Student: The target is UPF0102 protein DESME_11475 from Desulfitobacterium.

Target sequence: MSAGPKKERGQQGENLAAQIVVSKWLKILMRNFRCSVGEMDIIALEGNRLIFIEVRTRSTPKFGWGEESIQSKKRGRLQRIAEYFLLSRQYREWPPIRFDLIAIRWDEDNPQTKWIKGI

Starting minibinder: MSEEDRVLEEMRRIALAIFRLSRAVYDAADGGDEELIEIANELFDIALELYRAYRRLRRRARQQ

Structure prediction before any mutation:
Amino acid sequence: MSAGPKKERGQQGENLAAQIVVSKWLKILMRNFRCSVGEMDIIALEGNRLIFIEVRTRSTPKFGWGEESIQSKKRGRLQRIAEYFLLSRQYREWPPIRFDLIAIRWDEDNPQTKWIKGI
Amino acid sequence: MSEEDRVLEEMRRIALAIFRLSRAVYDAADGGDEELIEIANELFDIALELYRAYRRLRRRARQQ
Repeated sequence: MSAGPKKERGQQGENLAAQIVVSKWLKILMRNFRCSVGEMDIIALEGNRLIFIEVRTRSTPKFGWGEESIQSKKRGRLQRIAEYFLLSRQYREWPPIRFDLIAIRWDEDNPQTKWIKGI
Repeated sequence: MSEEDRVLEEMRRIALAIFRLSRAVYDAADGGDEELIEIANELFDIALELYRAYRRLRRRARQQ
């Protein structure tokens, strides 16, 4: 089994997620947004809606897609990150927003993906 | 400009000024001063609450 560094596999997952986002006709506005209250892997535009996307990677397929761990995440933290972004970009009118998860499952070197909208 | 419009613009201006102060404090923490990071986050919360109030009043005025 080739076990690349976790940082390299995570970067591969984020790059794959970005390719998926573009393939679905969303415009990526920013990747790896970092601020004092957290991070967001991908921020994209779908029409007039901002989509804030986390990318999660698992290497064990028998435990699902990883959405169980994302369901335990604090919704308030995601909301704060989005509002930080909106303030930093000085949006006077806040567009509709949505939080999504792109789950990537590495079965050895074979990535499989699931896009969960509206988490 | 109406009196309500002046209040709305002042609320927005103050919220953004507090937000800028939050960012300045965060920058001063230089990635390592945890107390300054906490203060920056408290200032962000203050700015956010004021900005939310501004948005609520602006929405109300537009629906009038």

All structures and binding effects discussed here are predictions, and none has been measured.

The first candidate makes R12H, F44E, L48Q and R62K in the binder. Beforehand, R12 lies against the target's R92, F44 against its V37, Y84 and L87, and L48 against its E83, while R62 forms a salt bridge with its E93. What happens?

Tutor: It is predicted to bind far worse, with no reliable placement on the target. A likely cause is the charge that F44E brings to a hydrophobic patch, though any of the four could contribute. The starting design remains the parent sequence, the best so far and the basis for the next candidate.

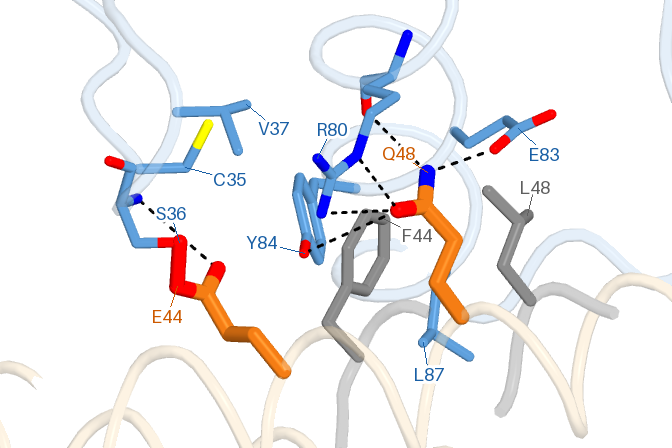
F44E and L48Q, with old side chains in gray, new ones in orange, and target residues including V37, E83, Y84 and L87 in blue. Throughout, dashed lines are the polar contacts of just the one model drawn; the text goes by what most predictions agree on, which may be fewer bonds.

Student: What about R55Q alone? R55, on the binder's second helix, rests against target W94.

Tutor: That is predicted to strengthen binding, so it joins the parent sequence. Glutamine keeps the W94 contact, and binder F44 now reaches target E83. Removing a positive charge near target R92 may help.

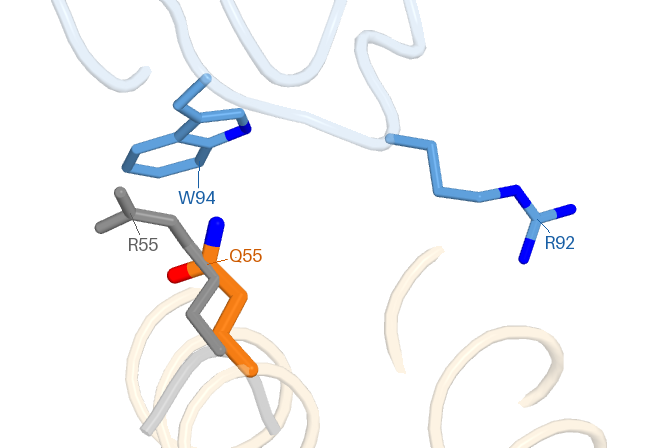
R55Q beside target R92 and W94.

Student: On the binder's first helix, L16 only grazes target L87. How does L16M fare?

Tutor: It scores about level with the parent sequence and is not kept. Methionine settles against L87, and binder R58 gains a hydrogen bond to the backbone of target R92, but binder Y54 loses its bond to that residue. These changes may offset one another.

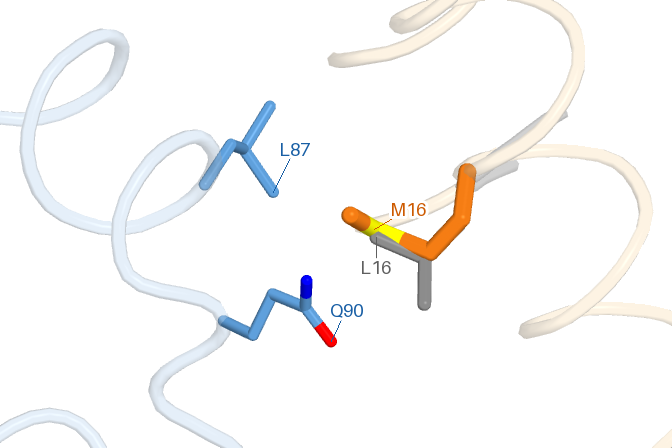
L16M beside target L87 and Q90.

Student: Next come R23K, Y26V, F44M and Y51R. R23 brushes target Y84 and S88, Y26 meets target S36, and F44 covers target V37, R80, E83, Y84 and L87. Y51 sits against the target's L87 and W94 and hydrogen-bonds to its Y91 backbone.

Tutor: This candidate scores far below the parent sequence. No dependable complex emerges, so the new contacts are unknown. Losing three aromatic rings at once plausibly removes too much packing surface.

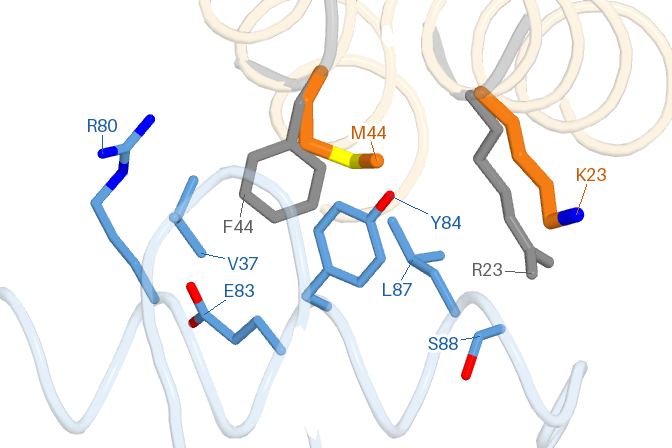
F44M and R23K, overlaid on the parent sequence's pose, near target V37, Y84, L87 and S88.

Student: And E9L, R23L, Y54H and R58L? E9 forms a salt bridge with target R92, and Y54 hydrogen-bonds to it. R58 lies along that arginine and pairs with target E93, while R23 skims target Y84 and S88.

Tutor: Together they are predicted to weaken binding greatly. Both salt bridges disappear, and H54 hardly reaches R92. L23 and L58 rest on Y84 and E93 respectively, and binder Q55 gains hydrogen bonds to the target backbone, but these apparently cannot replace the lost polar pairings.

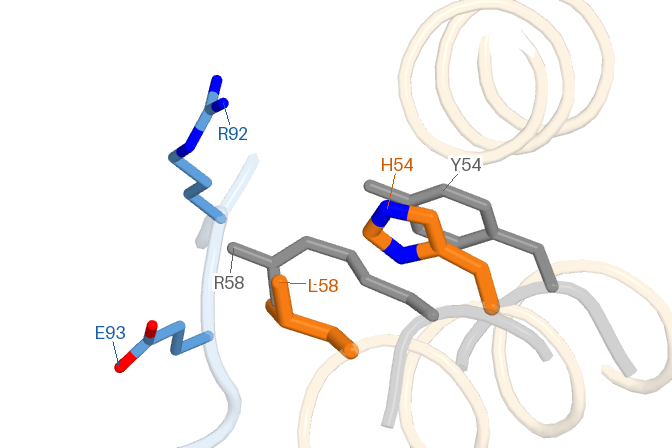
R58L and Y54H beside target R92 and E93.

Student: Another candidate combines E9V, R12H, F44L and R52W. E9 and R12 both contact target R92, F44 spans the patch around target Y84, and R52 forms a salt bridge with target E83.

Tutor: It is predicted to bind much worse. L44 retains only Y84, and the salt bridges from binder positions 9 and 52 are gone. H12 bonds to the backbone of target Y91, and W52 lies against target E83 and W94, yet the losses probably outweigh those gains.

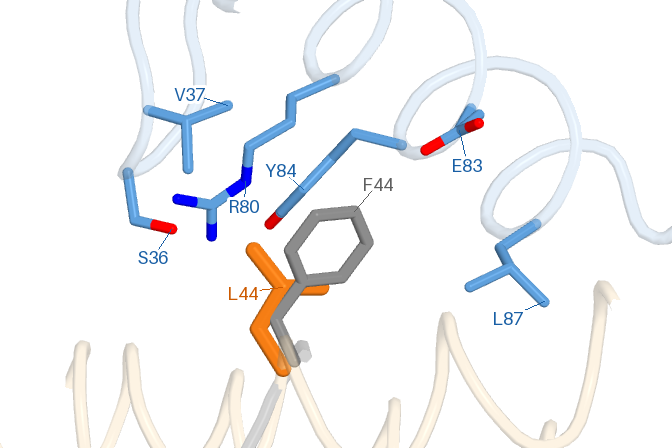
F44L among target V37, R80, E83, Y84 and L87.

Student: What follows from Y26L, L48M, Y54F and R62E? In that order, the old residues touch target S36, lean on target E83, hydrogen-bond to target R92 and pair with target E93.

Tutor: The candidate scores below the parent sequence. L26 still meets S36, and M48 extends to target L87 and W94, but F54 and E62 have no lasting contacts, and binder Q55 leaves W94. Phenylalanine lacks the bonding hydroxyl, and glutamate would repel E93, which may explain the decline.

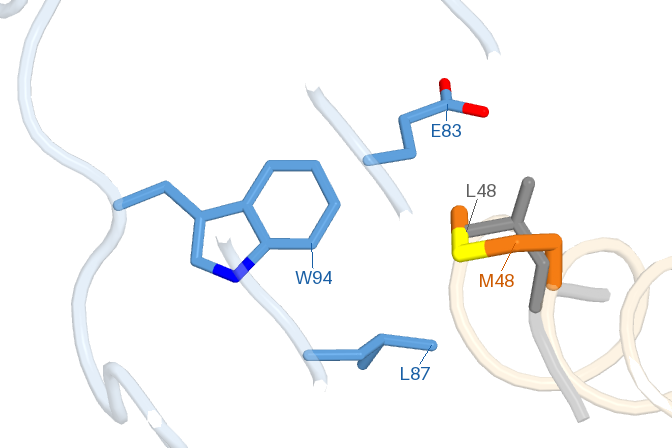
L48M beside target E83, L87 and W94.

Student: Binder L48 lies against the acidic target residue E83. What does L48K do by itself?

Tutor: It is predicted to weaken binding sharply, even though lysine forms a salt bridge with E83. The position also borders target L87 and W94, so partly burying a charge there probably costs more than the pairing returns. An added contact need not make a better interface.

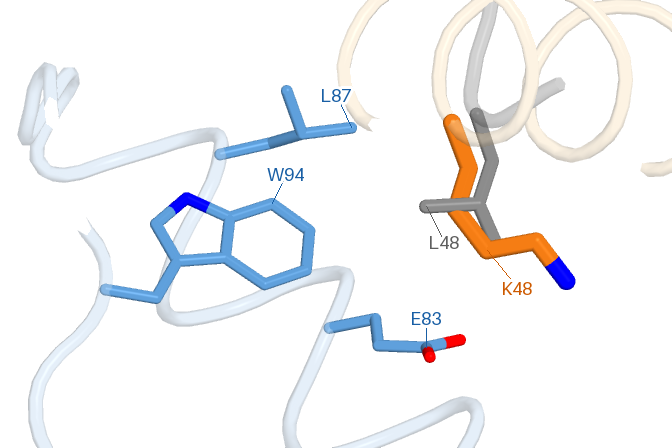
L48K beside target E83, L87 and W94.

Student: Now take L16N, R23E, N41H and R58Y. L16 and R23 lightly touch the target's helix, N41 hydrogen-bonds to both the side chain and backbone of target S36, and R58 contacts target R92 and pairs with target E93.

Tutor: This one is predicted to bind worse. N16 stays marginal and E23 gains a hydrogen bond to target Y84, but H41 loses the bond to the S36 side chain, and Y58 meets E93 without a salt bridge. Those polar losses are plausible causes, though neither is isolated.

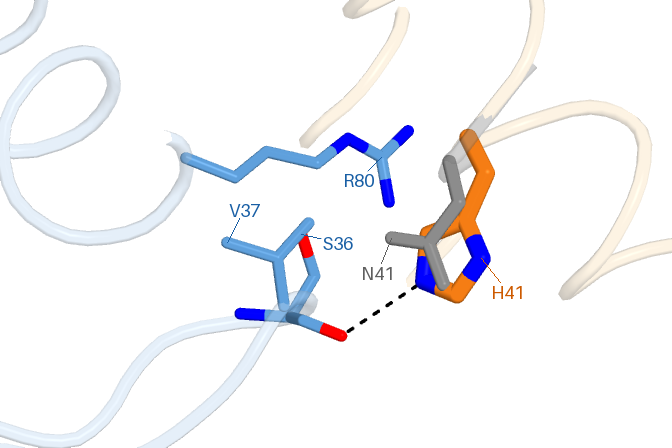
N41H beside target S36, V37 and R80.

Student: How about Y26W, E38D, Y54W and Q55R? Y26 rests on target S36, E38 has no stable partner on the target, Y54 bonds to target R92, and Q55 touches target W94.

Tutor: Predicted binding is essentially unchanged, so the parent sequence stays. W26 covers target C35 as well as S36, W54 lies against R92, D38 remains unengaged, and R55 touches W94. Since Q55R undoes an earlier gain, it may mask a benefit from the other substitutions.

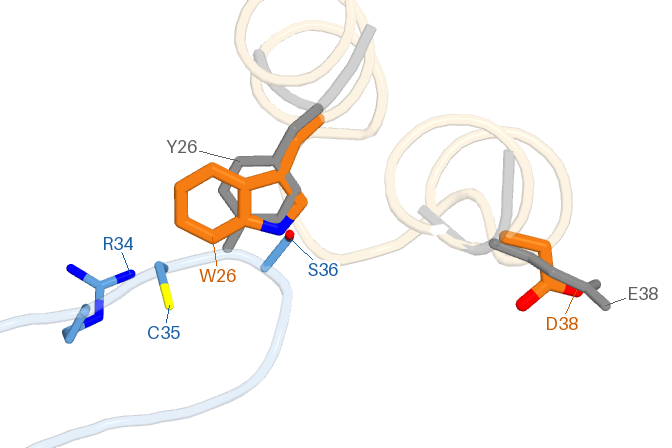
Y26W and E38D with target R34, C35 and S36.

Student: Then come E9M, R23Q, L48E and Y51I. E9 pairs with target R92, R23 grazes target Y84 and S88, L48 meets target E83, and Y51 contacts target L87, Y91 and W94.

Tutor: That candidate scores far below the parent sequence and has no trustworthy bound arrangement. Placing an acid beside E83 and removing the ring at binder position 51 are both suspects, but there are no contacts to confirm either.

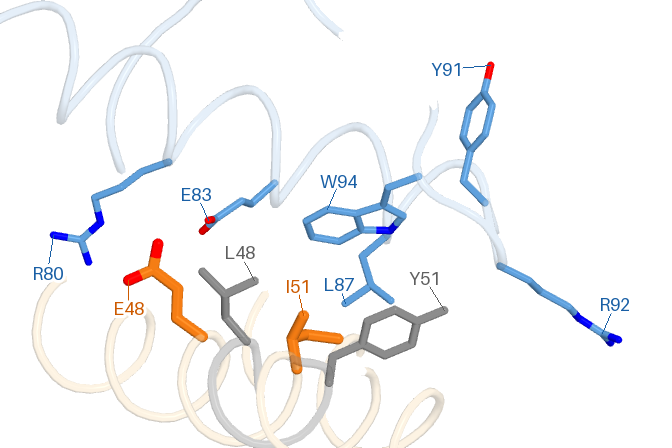
Y51I and L48E near target E83, L87, Y91 and W94.

Student: What of R12Y, Y26W, Y51F and Y54W? R12 sits against the similarly charged target R92, and Y26 against target S36. Y51 bonds to the target's Y91 backbone while touching its L87 and W94, and Y54 bonds to its R92.

Tutor: This candidate is predicted to bind better and becomes the parent sequence, retaining R55Q. Y12 and W54 both lie against R92, and Y12 bonds to the backbone of target Q90. W26 adds target C35, while F51 keeps L87 and W94 without the hydrogen bond. Binder L16 now meets Q90, and binder Q55 eases away from W94. Offering R92 aromatic surfaces in place of a neighboring positive charge is a reasonable explanation, but the credit belongs to the group.

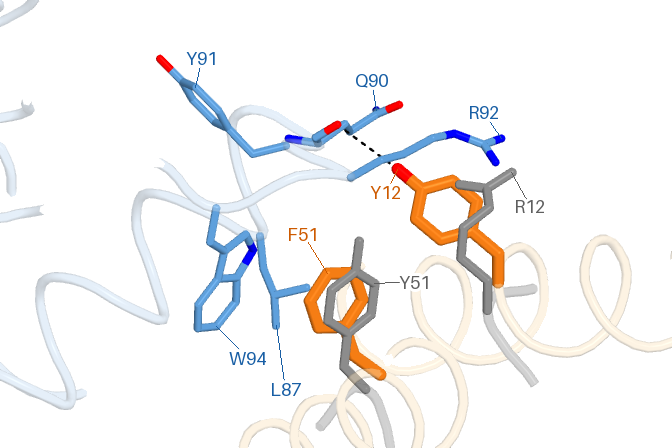
Y51F and R12Y near target L87, Q90, Y91, R92 and W94.

Student: Binder F44 now contacts target V37, E83, Y84 and L87. What does F44L do alone?

Tutor: It is predicted to bind far worse. Leucine holds only Y84. Despite some new contacts elsewhere, binder W26 also loses target C35, and binder N41 loses target S36. Hydrophobicity alone seems insufficient here: the broad ring appears to span the target's helix and adjacent loop, keeping its neighbors seated.

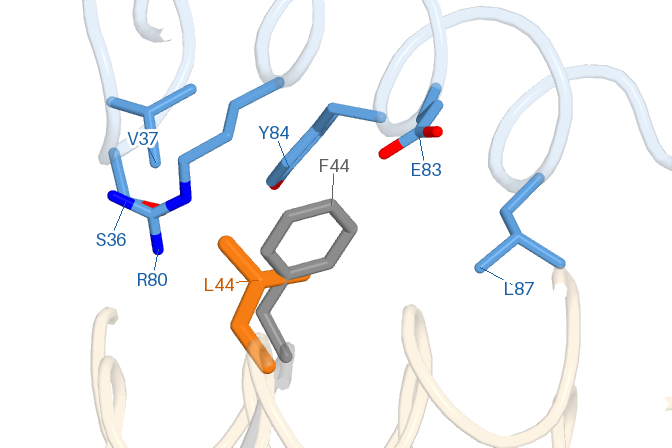
F44L near target S36, V37, E83, Y84 and L87.

Student: Consider N41F, F44S, R52K and R62Q. N41 bonds to target S36, F44 occupies that same patch, and R52 and R62 form salt bridges with target E83 and E93.

Tutor: These are predicted to weaken binding severely, and the binder cannot be placed with confidence. Shrinking F44 to a small polar residue fits the previous result, although the other substitutions may add to the damage.

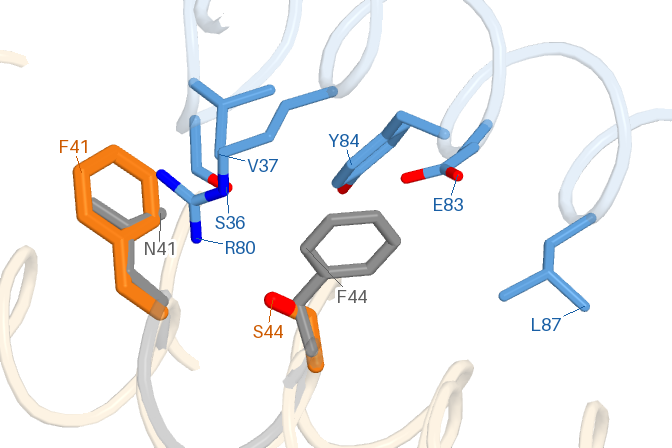
F44S and N41F, overlaid on the parent sequence's pose, near target S36, V37, Y84 and L87.

Student: And R23Q by itself, where the arginine just brushes target Y84 and S88?

Tutor: It scores about the same as the parent sequence and is not adopted. Glutamine touches both just as lightly, suggesting that the positive charge contributes little here.

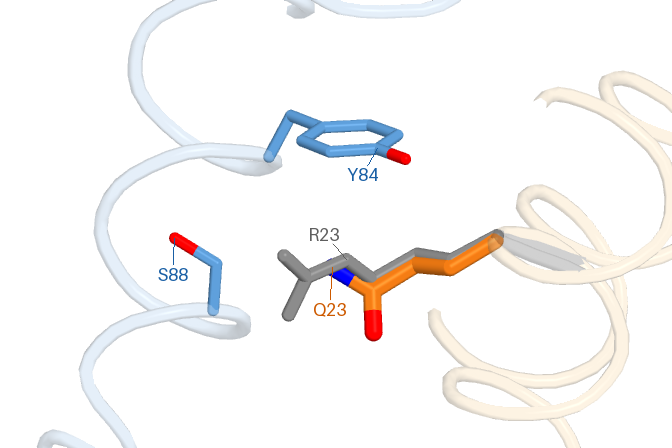
R23Q beside target Y84 and S88.

Student: Next are Y12F, W26Y, Q55R and R58Y. Y12 touches the target's R92 and bonds to its Q90 backbone, W26 covers its C35 and S36, Q55 skims its R92 and W94, and R58 pairs with its E93.

Tutor: The combination scores below the parent sequence. F12 loses the hydrogen bond and Y58 the salt bridge, while Y26 keeps both contacts and R55 rests on W94. Either polar loss could matter, as could reversing R55Q.

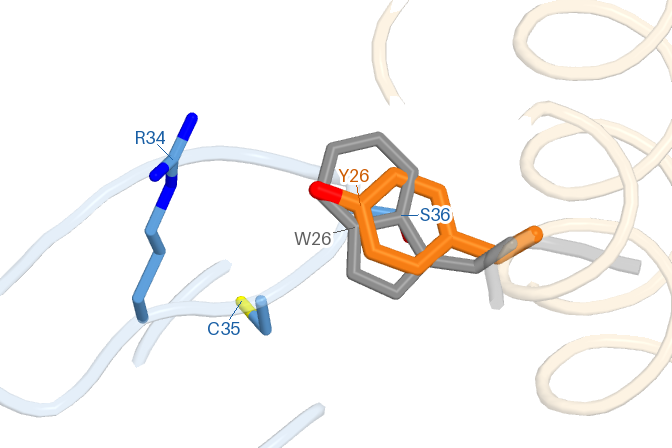
W26Y beside target R34, C35 and S36.

Student: What about L16M, R23Q, D30N and L57A? L16 lies against target Q90, and R23 grazes target Y84 and S88. Neither D30, in the binder's loop, nor L57, on its second helix, consistently touches the target.

Tutor: This candidate scores above the parent sequence and replaces it. M16 rests on target L87, Q23 remains peripheral, and N30 and A57 stay unengaged, while binder Y12 loses its bond to Q90. The contacts do not explain the gain, and L16M and R23Q each made little difference alone.

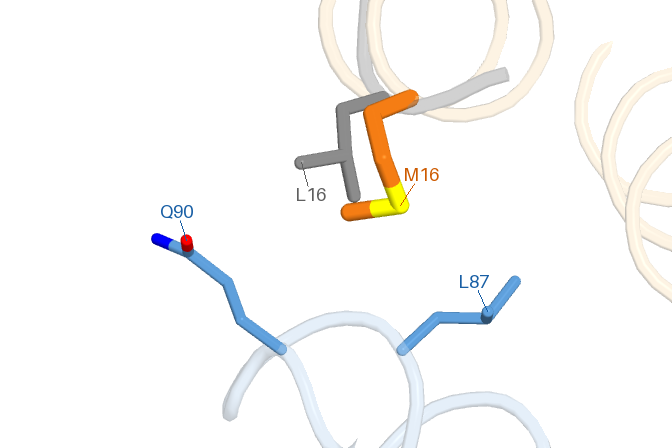
L16M with target L87 and Q90.

Student: Which design comes out best overall?

Tutor: That last candidate, which is predicted to bind far better than the start, with a confidently modelled interface. It carries R12Y, L16M, R23Q, Y26W, D30N, Y51F, Y54W, R55Q and L57A.

Final sequence: MSEEDRVLEEMYRIAMAIFRLSQAVWDAANGGDEELIEIANELFDIALELFRAWQRARRRARQQ

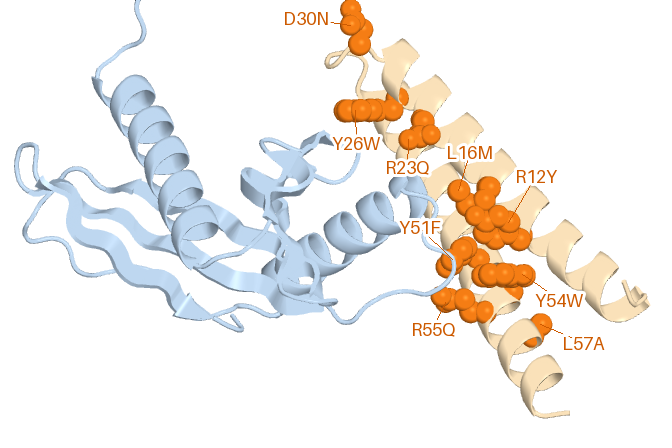
The final complex, with the target in pale blue, the binder in pale orange, and side chains that differ from the start as orange spheres.

Student: So what does this target want from a binder?

Tutor: The predictions favor a hydrophobic center, with binder F19, F44, L48 and F51 covering the surface around target Y84, L87 and W94, and binder M16 alongside. The evidence is clearest for phenylalanine at 44 and an uncharged side chain at 48. Binder position 51 seems to need its ring more than a hydroxyl, and F19 is never varied.

Around that center, they favor aromatic residues at binder positions 12 and 54 against target R92, and tryptophan at 26 over target C35 and S36, although these arrive as a group. Binder N41 supplies a hydrogen bond to S36, and glutamine scores above arginine at binder position 55. Complementary charges complete the interface: binder E9 with target R92, binder D45 with target R80, binder R52 with target E83, and binder R58 and R62 with target E93.

The predictions argue against shrinking binder F44, putting a charge at 48 even when it makes a salt bridge, and trading the outer salt bridges for packing alone.